# A nanobody against a DUF1905 domain-containing protein

The target, a DUF1905 domain-containing protein from an Alphaproteobacteria bacterium: MDTLEYKFEAKVQQSSGRKATYFFVLVPEGESNHITHFSSHLMRGFKSLKVDVAAKKAEGKAGEKAGEKAGKEATWRSSIFPSDGKYLLLLNKEARKTAALDTDDKVQITLTILDL

The starting nanobody, numbered sequentially along its chain: QVQLVESGGGLVQAGGSLRLSCAVSGRTSSTNYVGWFRQAPGKEREFVATISWNVSGSLYADSVKGRFTISRDTAKNMVFLQMNSLKIEDTALYYCAVFESANVRGLTRPEYYDYWGQGTQVTVSS

This is the structural model for those sequences.
Amino acid sequence: MDTLEYKFEAKVQQSSGRKATYFFVLVPEGESNHITHFSSHLMRGFKSLKVDVAAKKAEGKAGEKAGEKAGKEATWRSSIFPSDGKYLLLLNKEARKTAALDTDDKVQITLTILDL
Amino acid sequence: QVQLVESGGGLVQAGGSLRLSCAVSGRTSSTNYVGWFRQAPGKEREFVATISWNVSGSLYADSVKGRFTISRDTAKNMVFLQMNSLKIEDTALYYCAVFESANVRGLTRPEYYDYWGQGTQVTVSS
């Protein structure tokens, strides 16, 4: 089975739900549209897709200071799902700790689509 | 007219690495993907990897996933194939090719690619 992979930079966002705060990134519009197009043509369905994720804090220009803790690459299995024209990826606590990610940090994401 | 020139092939021991380059000239707005295929003697041309020119999306054959990485430099009109953990079975003539169709069902099929380079030989020895 062929493997579909995306590499992009995204910003860590934080949202408050009714019961808990969660952290996420949005898959950029171009990549989200590409994923939707591929899923449609490969007859895999349109809803959530299983993924393997690798995330590493990007070298930032703004907001990054000398001596700031460098994160490691975090890897985990997850899902992405459509949200307002883009795909959304949740960042679990373990991944954020490993990669030293917090709100507004830039993160380099490698996303491997498993449900092709 | 689109033209493709591969380079970077050679002889390497199993477990070693090579980086192939593909210079793409004459690219148009219809140049949607640039991919790598390979052909071993007596075998048909086989899909290796392809990358979207417009977004970060890449597709890999299962046989190379985790060992090969396709990348591009759009400013320099270059596509690269980093090949790590090479196996004897990776020995082949490697071609880069341009895909101009909107129908991505053909992305792994060599007959659907519109322009081809001359190929660069990769030979993996034990």
């Amino acid at each position: 089975m062929d493997t579909l992979e995306y590499k992009f930079e995204a910003k860590v966002q934080q949202s408050s739900g009714r019961k808990a705060t969660y952290f996420f990134v949005l898959v950029p519009e171009g990549e989200s549209n590409h994923i939707t197009h591929f899923s449609s043509h490969l007859m895999r369905g349109f809803k959530s897709l299983k993924v393997d994720v690798a995330a590493k804090k990007a070298e930032g220009k703004a907001g990054e200071k000398a001596g700031e803790k460098a994160g490691k690459e975090a890897t985990w299995r997850s899902s992405i799902f459509p949200s307002d024209g883009k795909y959304l990826l949740l960042l679990n606590k373990e991944a954020r700790k490993t990669a030293a990610l917090d709100t507004d940090d830039k993160v380099q994401i490698t996303l491997t689509i498993l449900d092709l | 007219q689109v033209q493709l020139v591969e380079s970077g092939g050679g002889l390497v021991q199993a477990g070693g690495s090579l980086r192939l380059s593909c210079a793409v000239s004459g690219r148009t707005s219809s140049t949607n993907y640039v991919g790598w295929f390979r052909q071993a003697p007596g075998k048909e041309r086989e899909f290796v990897a392809t990358i979207s020119w417009n977004v970060s999306g890449s597709l890999y054959a299962d046989s190379v996933k985790g060992r090969f990485t396709i990348s591009r430099d759009t400013a320099k009109n270059m596509v690269f194939l980093q090949m790590n953990s090479l196996k004897i079975e990776d020995t082949a003539l490697y071609y880069c090719a341009v895909f101009e169709s909107a129908n991505v069902r053909g992305l792994t099929r060599p007959e659907y690619y519109d322009y081809w380079g001359q190929g660069t030989q990769v030979t993996v020895s034990s």

All structures and outcomes here are computational predictions, and none has been measured by experiment.

## The CDR2 strand and the CDR3 loop

We began with Leu59 to Met in CDR2 and Arg105 to Lys in CDR3, and the modelled interface deteriorated. Leu59 had rested against target Asp2, Thr3 and Leu4, while Arg105 had touched target His41 and hydrogen-bonded to its backbone. Both mutations were chemically conservative, yet the variant could not be placed reliably. The starting design remained our reference.

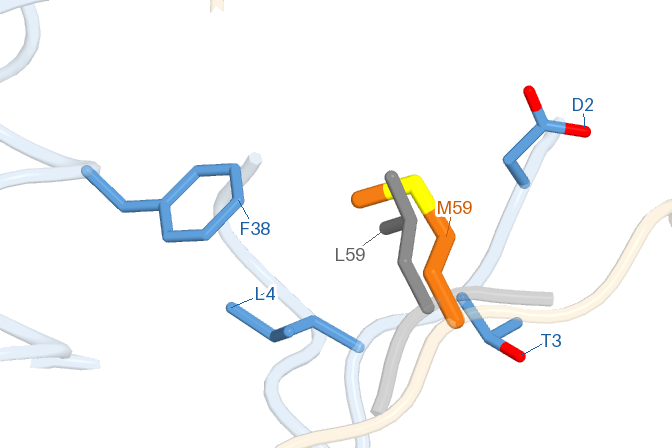
Leu59 to Met near target Asp2, Thr3, Leu4 and Phe38, with the old side chain gray, the new one orange and target residues blue. In every panel, a dashed line is a polar contact in that particular model; the text goes by what most predictions agree on, which may be fewer bonds.

Round two combined Ser56 to Arg in CDR2 with Ala102 to Val and Asn103 to Ser in CDR3, and came out behind in the prediction. Ser56 had hydrogen-bonded to target Glu31 and the backbone of Lys7; the other two had only grazed the target's helix. Arginine may have been unwelcome beside a positive lysine, but the binding geometry was too uncertain to tell.

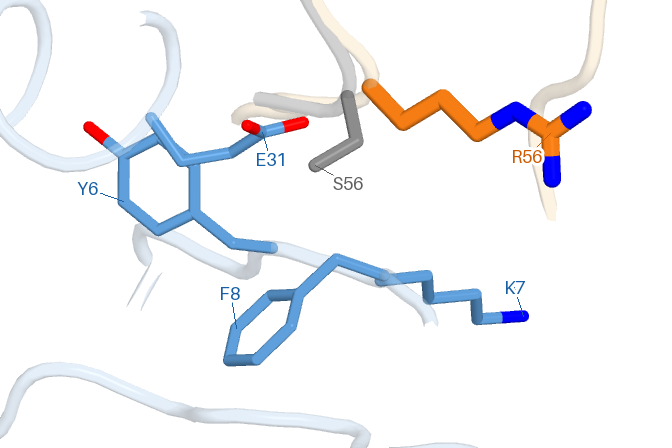
Ser56 to Arg beside target Tyr6, Lys7, Phe8 and Glu31.

Gly57 to Leu with Leu59 to Val, both in CDR2, gave a predicted loss. Gly57 had just brushed target Glu5 and Tyr6. Leucine might have crowded that spot, or valine might have fallen short of Leu59's partners, though no dependable arrangement emerged to show either.

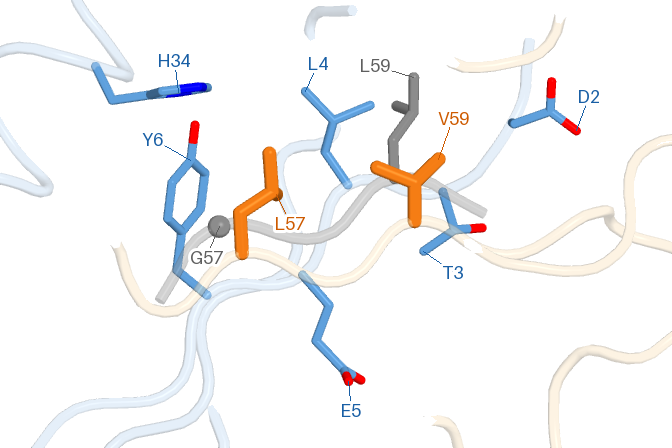
Leu59 to Val and Gly57 to Leu opposite target Asp2 through Tyr6 and His34.

In round four, Ser56 to Asn and Val104 to Thr were predicted to be tolerated, with no real change. Asn56 paired backbone to backbone with target Lys7 but gave up serine's bonds to Glu31, which the binder's Val55 now touched. In CDR3, Val104 had met target His37, Phe38 and His41, whereas threonine kept only Phe38. Neither mutation was retained.

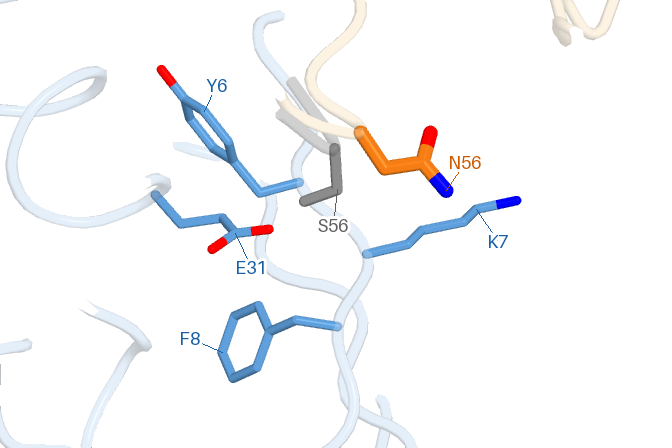
Ser56 to Asn beside target Tyr6, Lys7, Phe8 and Glu31.

## Along the target's first strand and around the loops

Next came Gly57 to Ala and Ser58 to Met in CDR2, and the modelled interface improved. Alanine's methyl group settled against target Tyr6 and His34, where glycine had offered little. Met58 preserved the backbone hydrogen bond to target Glu5 and added side-chain contact with it. Nearby, Ser56 traded its earlier hydrogen bonds for backbone pairing with target Lys7, and Val55 reached Glu31. The pair plausibly filled space along the strand, and this design became the reference.

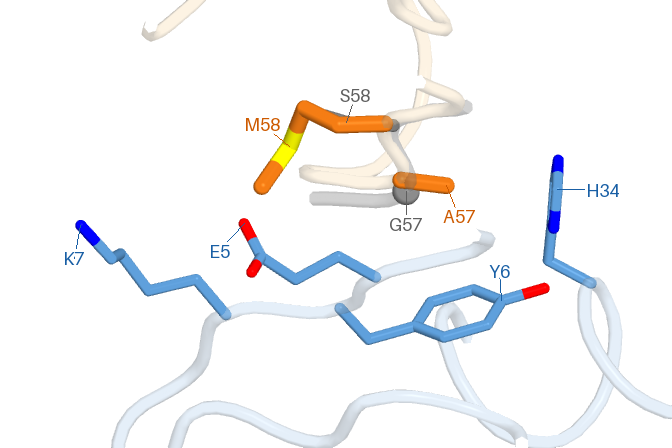
Ser58 to Met and Gly57 to Ala against target Glu5, Tyr6, Lys7 and His34.

Round six, Ser56 to Glu with Val104 to Thr, brought a predicted gain. Glu56 kept serine's contacts with target Lys7; a negative charge may suit that neighbor, although no salt bridge appeared. Thr104 held target Phe38 but let go of His41. Meanwhile Met58 reached target Tyr6, Arg105 lost its hydrogen bond, and Leu107 left Phe38. These mixed changes did not clearly explain the gain. Both mutations were carried forward.

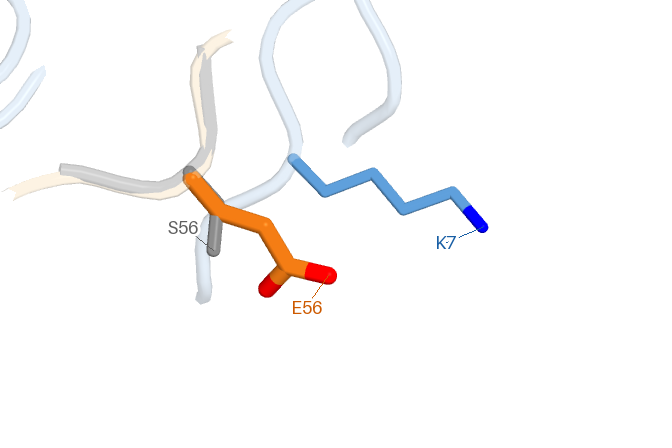
Ser56 to Glu next to target Lys7.

Asn32 to Arg in CDR1, Asn54 to Gln in CDR2 and Asn103 to Asp in CDR3 were together predicted to be advantageous. None of these positions had a lasting contact with the target, before or after. The binder's Leu107 did return to target Phe38, so the effect may have been indirect, through loop shape. All three entered the reference.

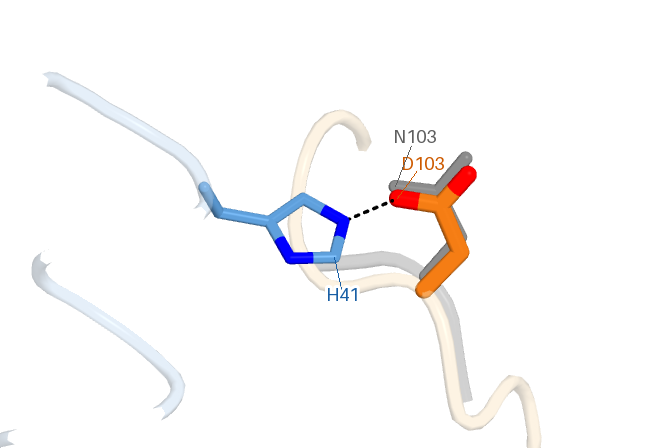
Asn103 to Asp in the vicinity of target His41.

With Glu56 to Ser and Met58 to Ser, the design fell behind in the prediction. The backbone bonds to target Lys7 and Glu5 survived. Methionine, however, had by now stretched across target Glu5, Tyr6 and Lys7, and serine was too short to replace it. Arg105 also slipped off target His41. Side-chain coverage seemed to add something beyond strand pairing, and we kept the reference.

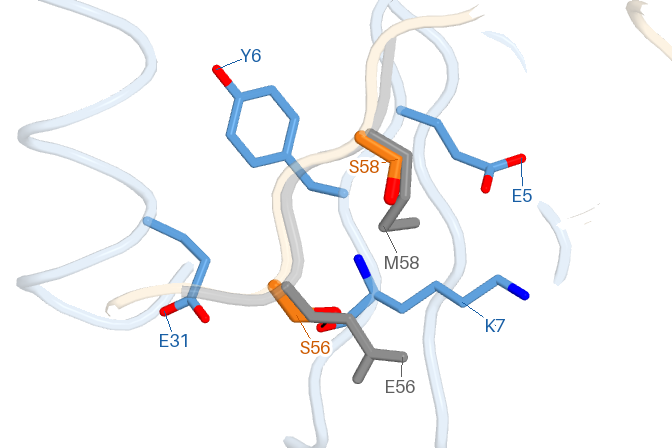
Met58 to Ser and Glu56 to Ser near target Glu5, Tyr6, Lys7 and Glu31.

## Facing the helix and the target's N-terminus

Round nine tried Tyr33 to Phe in CDR1 and Leu107 to Trp in CDR3, for a predicted loss. Without its hydroxyl, residue 33 could touch target His34 but no longer hydrogen-bond to it. Trp107 kept leucine's contact with target Phe38 and extended to Leu4, while Met58 lost target Tyr6. The extra aromatic surface apparently did not make up for what was surrendered.

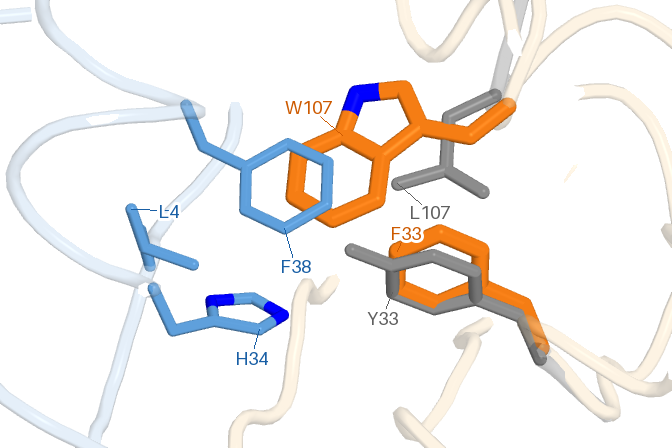
Leu107 to Trp and Tyr33 to Phe around target Leu4, His34 and Phe38.

Val55 to Arg, Leu59 to Asn and Arg105 to Ala came next, and the modelled interface deteriorated sharply. Val55, in CDR2, had nestled against target Gly30, Glu31 and His34; Leu59 had covered Asp2 and Leu4; Arg105 had leaned on His41. All three changed greatly in size or polarity, and with no trustworthy model of the complex, the blame could not be divided.

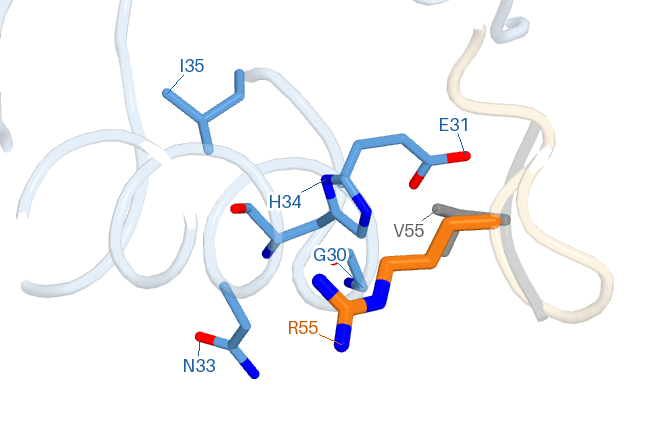
Val55 to Arg, with the variant overlaid on the earlier design's pose, near target Gly30, Glu31, Asn33, His34 and Ile35.

Leu59 to Asp with Thr104 to Val was predicted to be highly damaging. Asp59 still touched target Leu4, but it put a negative charge close to target Asp2. Ala57 lost target His34, Met58 lost Tyr6, and framework Tyr60 lost its backbone bond to Thr3. Since valine met target Phe38 just as threonine had, repulsion disturbing the paired strands seemed the likelier cause.

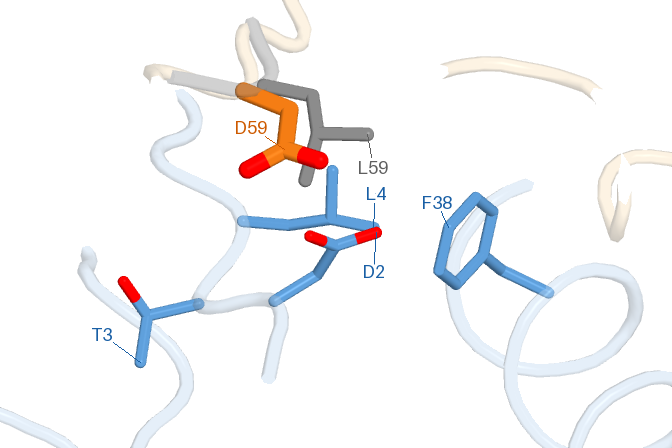
Leu59 to Asp near target Asp2, Thr3, Leu4 and Phe38.

Round twelve paired Val55 to Gln with Arg105 to Thr and came out far behind in the prediction. Glutamine touched the same target residues as valine, Gly30, Glu31 and His34, while the short threonine no longer held on to His41. That missing contact may have mattered, as may the placement of a polar amide where valine had been.

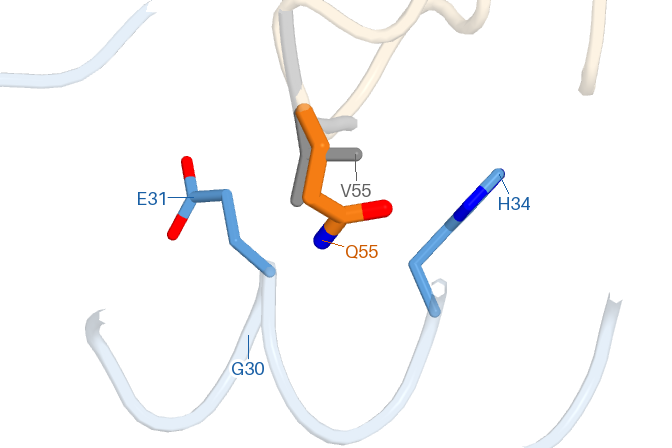
Val55 to Gln against target Gly30, Glu31 and His34.

Met58 to Ser and Thr104 to Tyr led to a large predicted loss. As before, Ser58 kept the backbone bond to target Glu5 but none of methionine's side-chain contacts. Tyr104 added target His37 to Phe38, while Ala57 came away from His34. The drop exceeded that of round eight, so the bulky ring may have contributed.

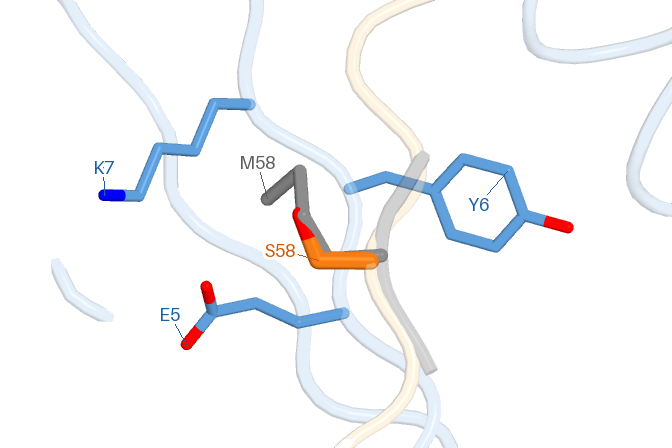
Met58 to Ser over target Glu5, Tyr6 and Lys7.

Met58 to Ile with Asp103 to Thr was also predicted to be severely damaging. Isoleucine retained the backbone bond and the contact with target Lys7, but no longer lay across Glu5 and Tyr6. Thr103 skimmed target His41, which aspartate had not held, and Arg105 lost that histidine. Hydrophobicity alone may not suffice at 58, where methionine's flexible length covered more of the strand.

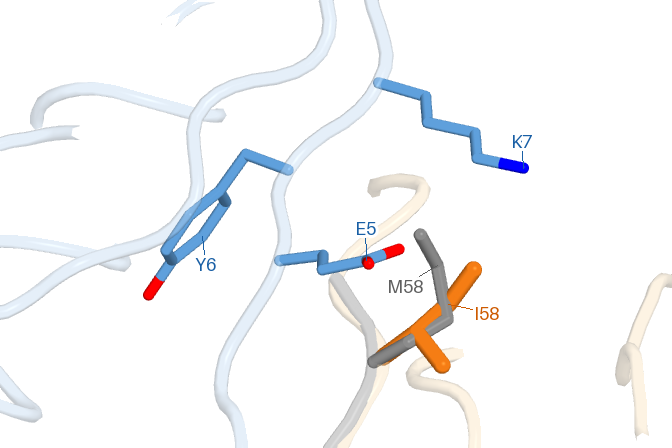
Met58 to Ile over target Glu5, Tyr6 and Lys7.

## The periphery and the groove between strand and helix

In round fifteen, Thr31 to Ile in CDR1 and Phe99 to Arg in CDR3 came out ahead in the prediction. Neither position engaged the target steadily in either form. Yet Thr104 now touched target His34 and hydrogen-bonded to His41, suggesting a subtle repositioning of CDR3. This variant became the reference.

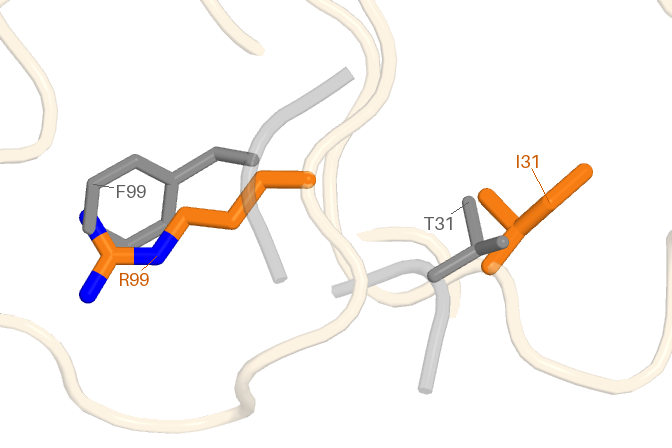
Thr31 to Ile and Phe99 to Arg, with no target residue close enough to be drawn.

Leu59 to Phe with Arg105 to Leu made the modelled interface deteriorate. Phe59 kept target Leu4, left Asp2 and reached His34 and Phe38. At the same time, Ala57 and Thr104 lost target His34 and Leu107 lost Phe38, as though the ring had displaced its neighbors. Leu105 still touched target His41, as arginine had.

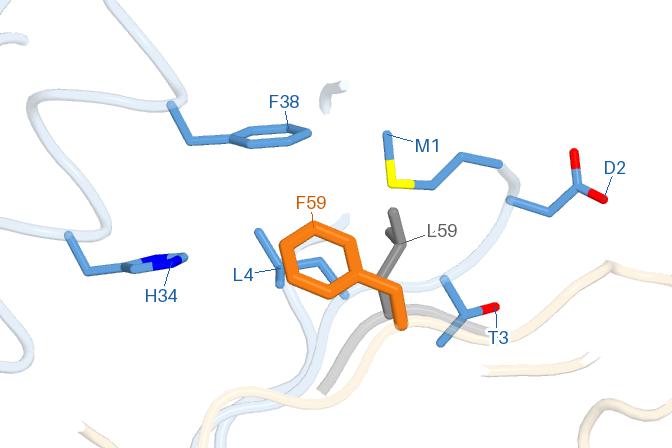
Leu59 to Phe among target Met1 through Leu4, His34 and Phe38.

Ser52 to Thr and Glu56 to Tyr in CDR2, with Thr104 to Pro, produced a steep predicted loss. Residue 52 still only grazed target His34, and Tyr56 kept the contacts with Lys7, minus glutamate's charge. Proline touched target His37, Phe38 and His41, but lost His34 and the hydrogen bond to His41. Although Leu59 gained target Thr3, Ala57 lost His34, Met58 its side-chain contact with Glu5, and Tyr60 its bond to Thr3. The strain seemed to extend across the interface.

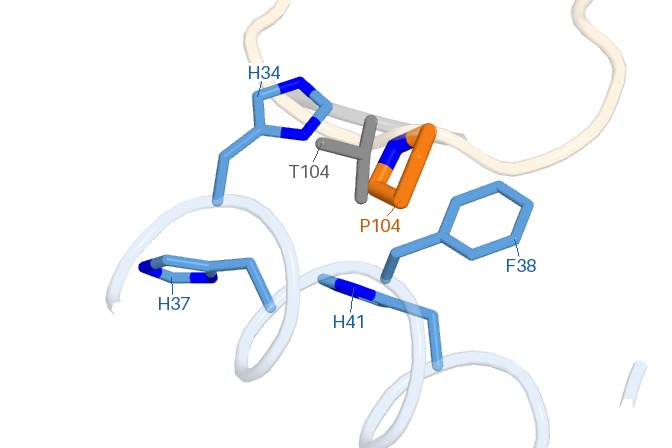
Thr104 to Pro facing target His34, His37, Phe38 and His41.

Ala57 to Gln with Leu59 to His finished well behind in the prediction. Alanine had fitted against target Tyr6 and His34, and leucine against Asp2 and Leu4. Glutamine may have been too large and histidine too polar, but the variant's position on the target could not be established.

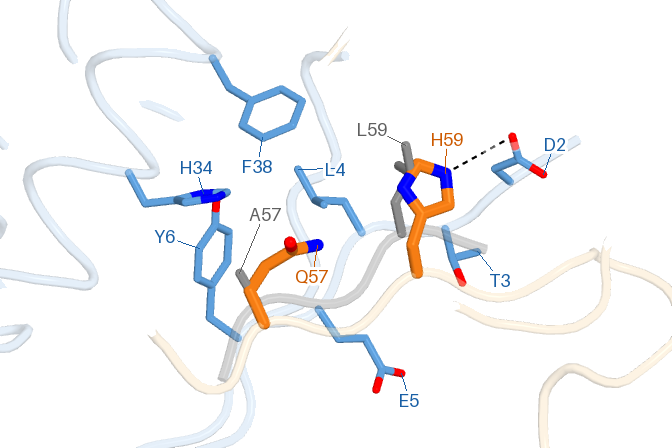
Leu59 to His and Ala57 to Gln near target Asp2 through Tyr6, His34 and Phe38.

## What this target wants from a binder

The best design came from round fifteen, with a confidently modelled interface predicted to be far better than the starting one: QVQLVESGGGLVQAGGSLRLSCAVSGRTSSIRYVGWFRQAPGKEREFVATISWQVEAMLYADSVKGRFTISRDTAKNMVFLQMNSLKIEDTALYYCAVRESADTRGLTRPEYYDYWGQGTQVTVSS

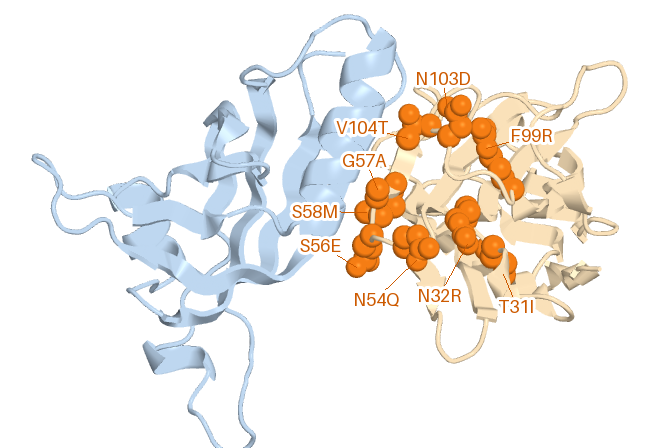
The whole final complex, with the target pale blue, the binder pale orange and side chains that differ from the start as orange spheres.

The predictions favored a binder that paired with the target's first strand, through backbone bonds from Glu56 to target Lys7, Met58 to Glu5 and Tyr60 to Thr3. Framework Asp62 and Lys65 extended the contact to target Met1 and Thr3. Along this strand, the preferred side chains were glutamate at 56, a small alanine at 57, a long, flexible methionine at 58 and leucine at 59.

Against the helix, they favored compact Val55 near target Gly30, Tyr33 with its hydroxyl bonded to His34, a small polar Thr104 between His34, Phe38 and His41, the long Arg105 on His41, and Leu107 on Phe38. The binder's Ile31, Arg32, Gln54, Arg99 and Asp103 came with predicted gains despite making no steady contact themselves.

The predictions argued against negative charge at 59 beside target Asp2, bulk at 57, shorter side chains at 58, and tyrosine or proline at 104. Every variant that replaced Val55, Leu59 or Arg105 fell behind, even when it added contacts. Because mutations always came in groups, these preferences are inferences about individual positions, best supported where several rounds agreed.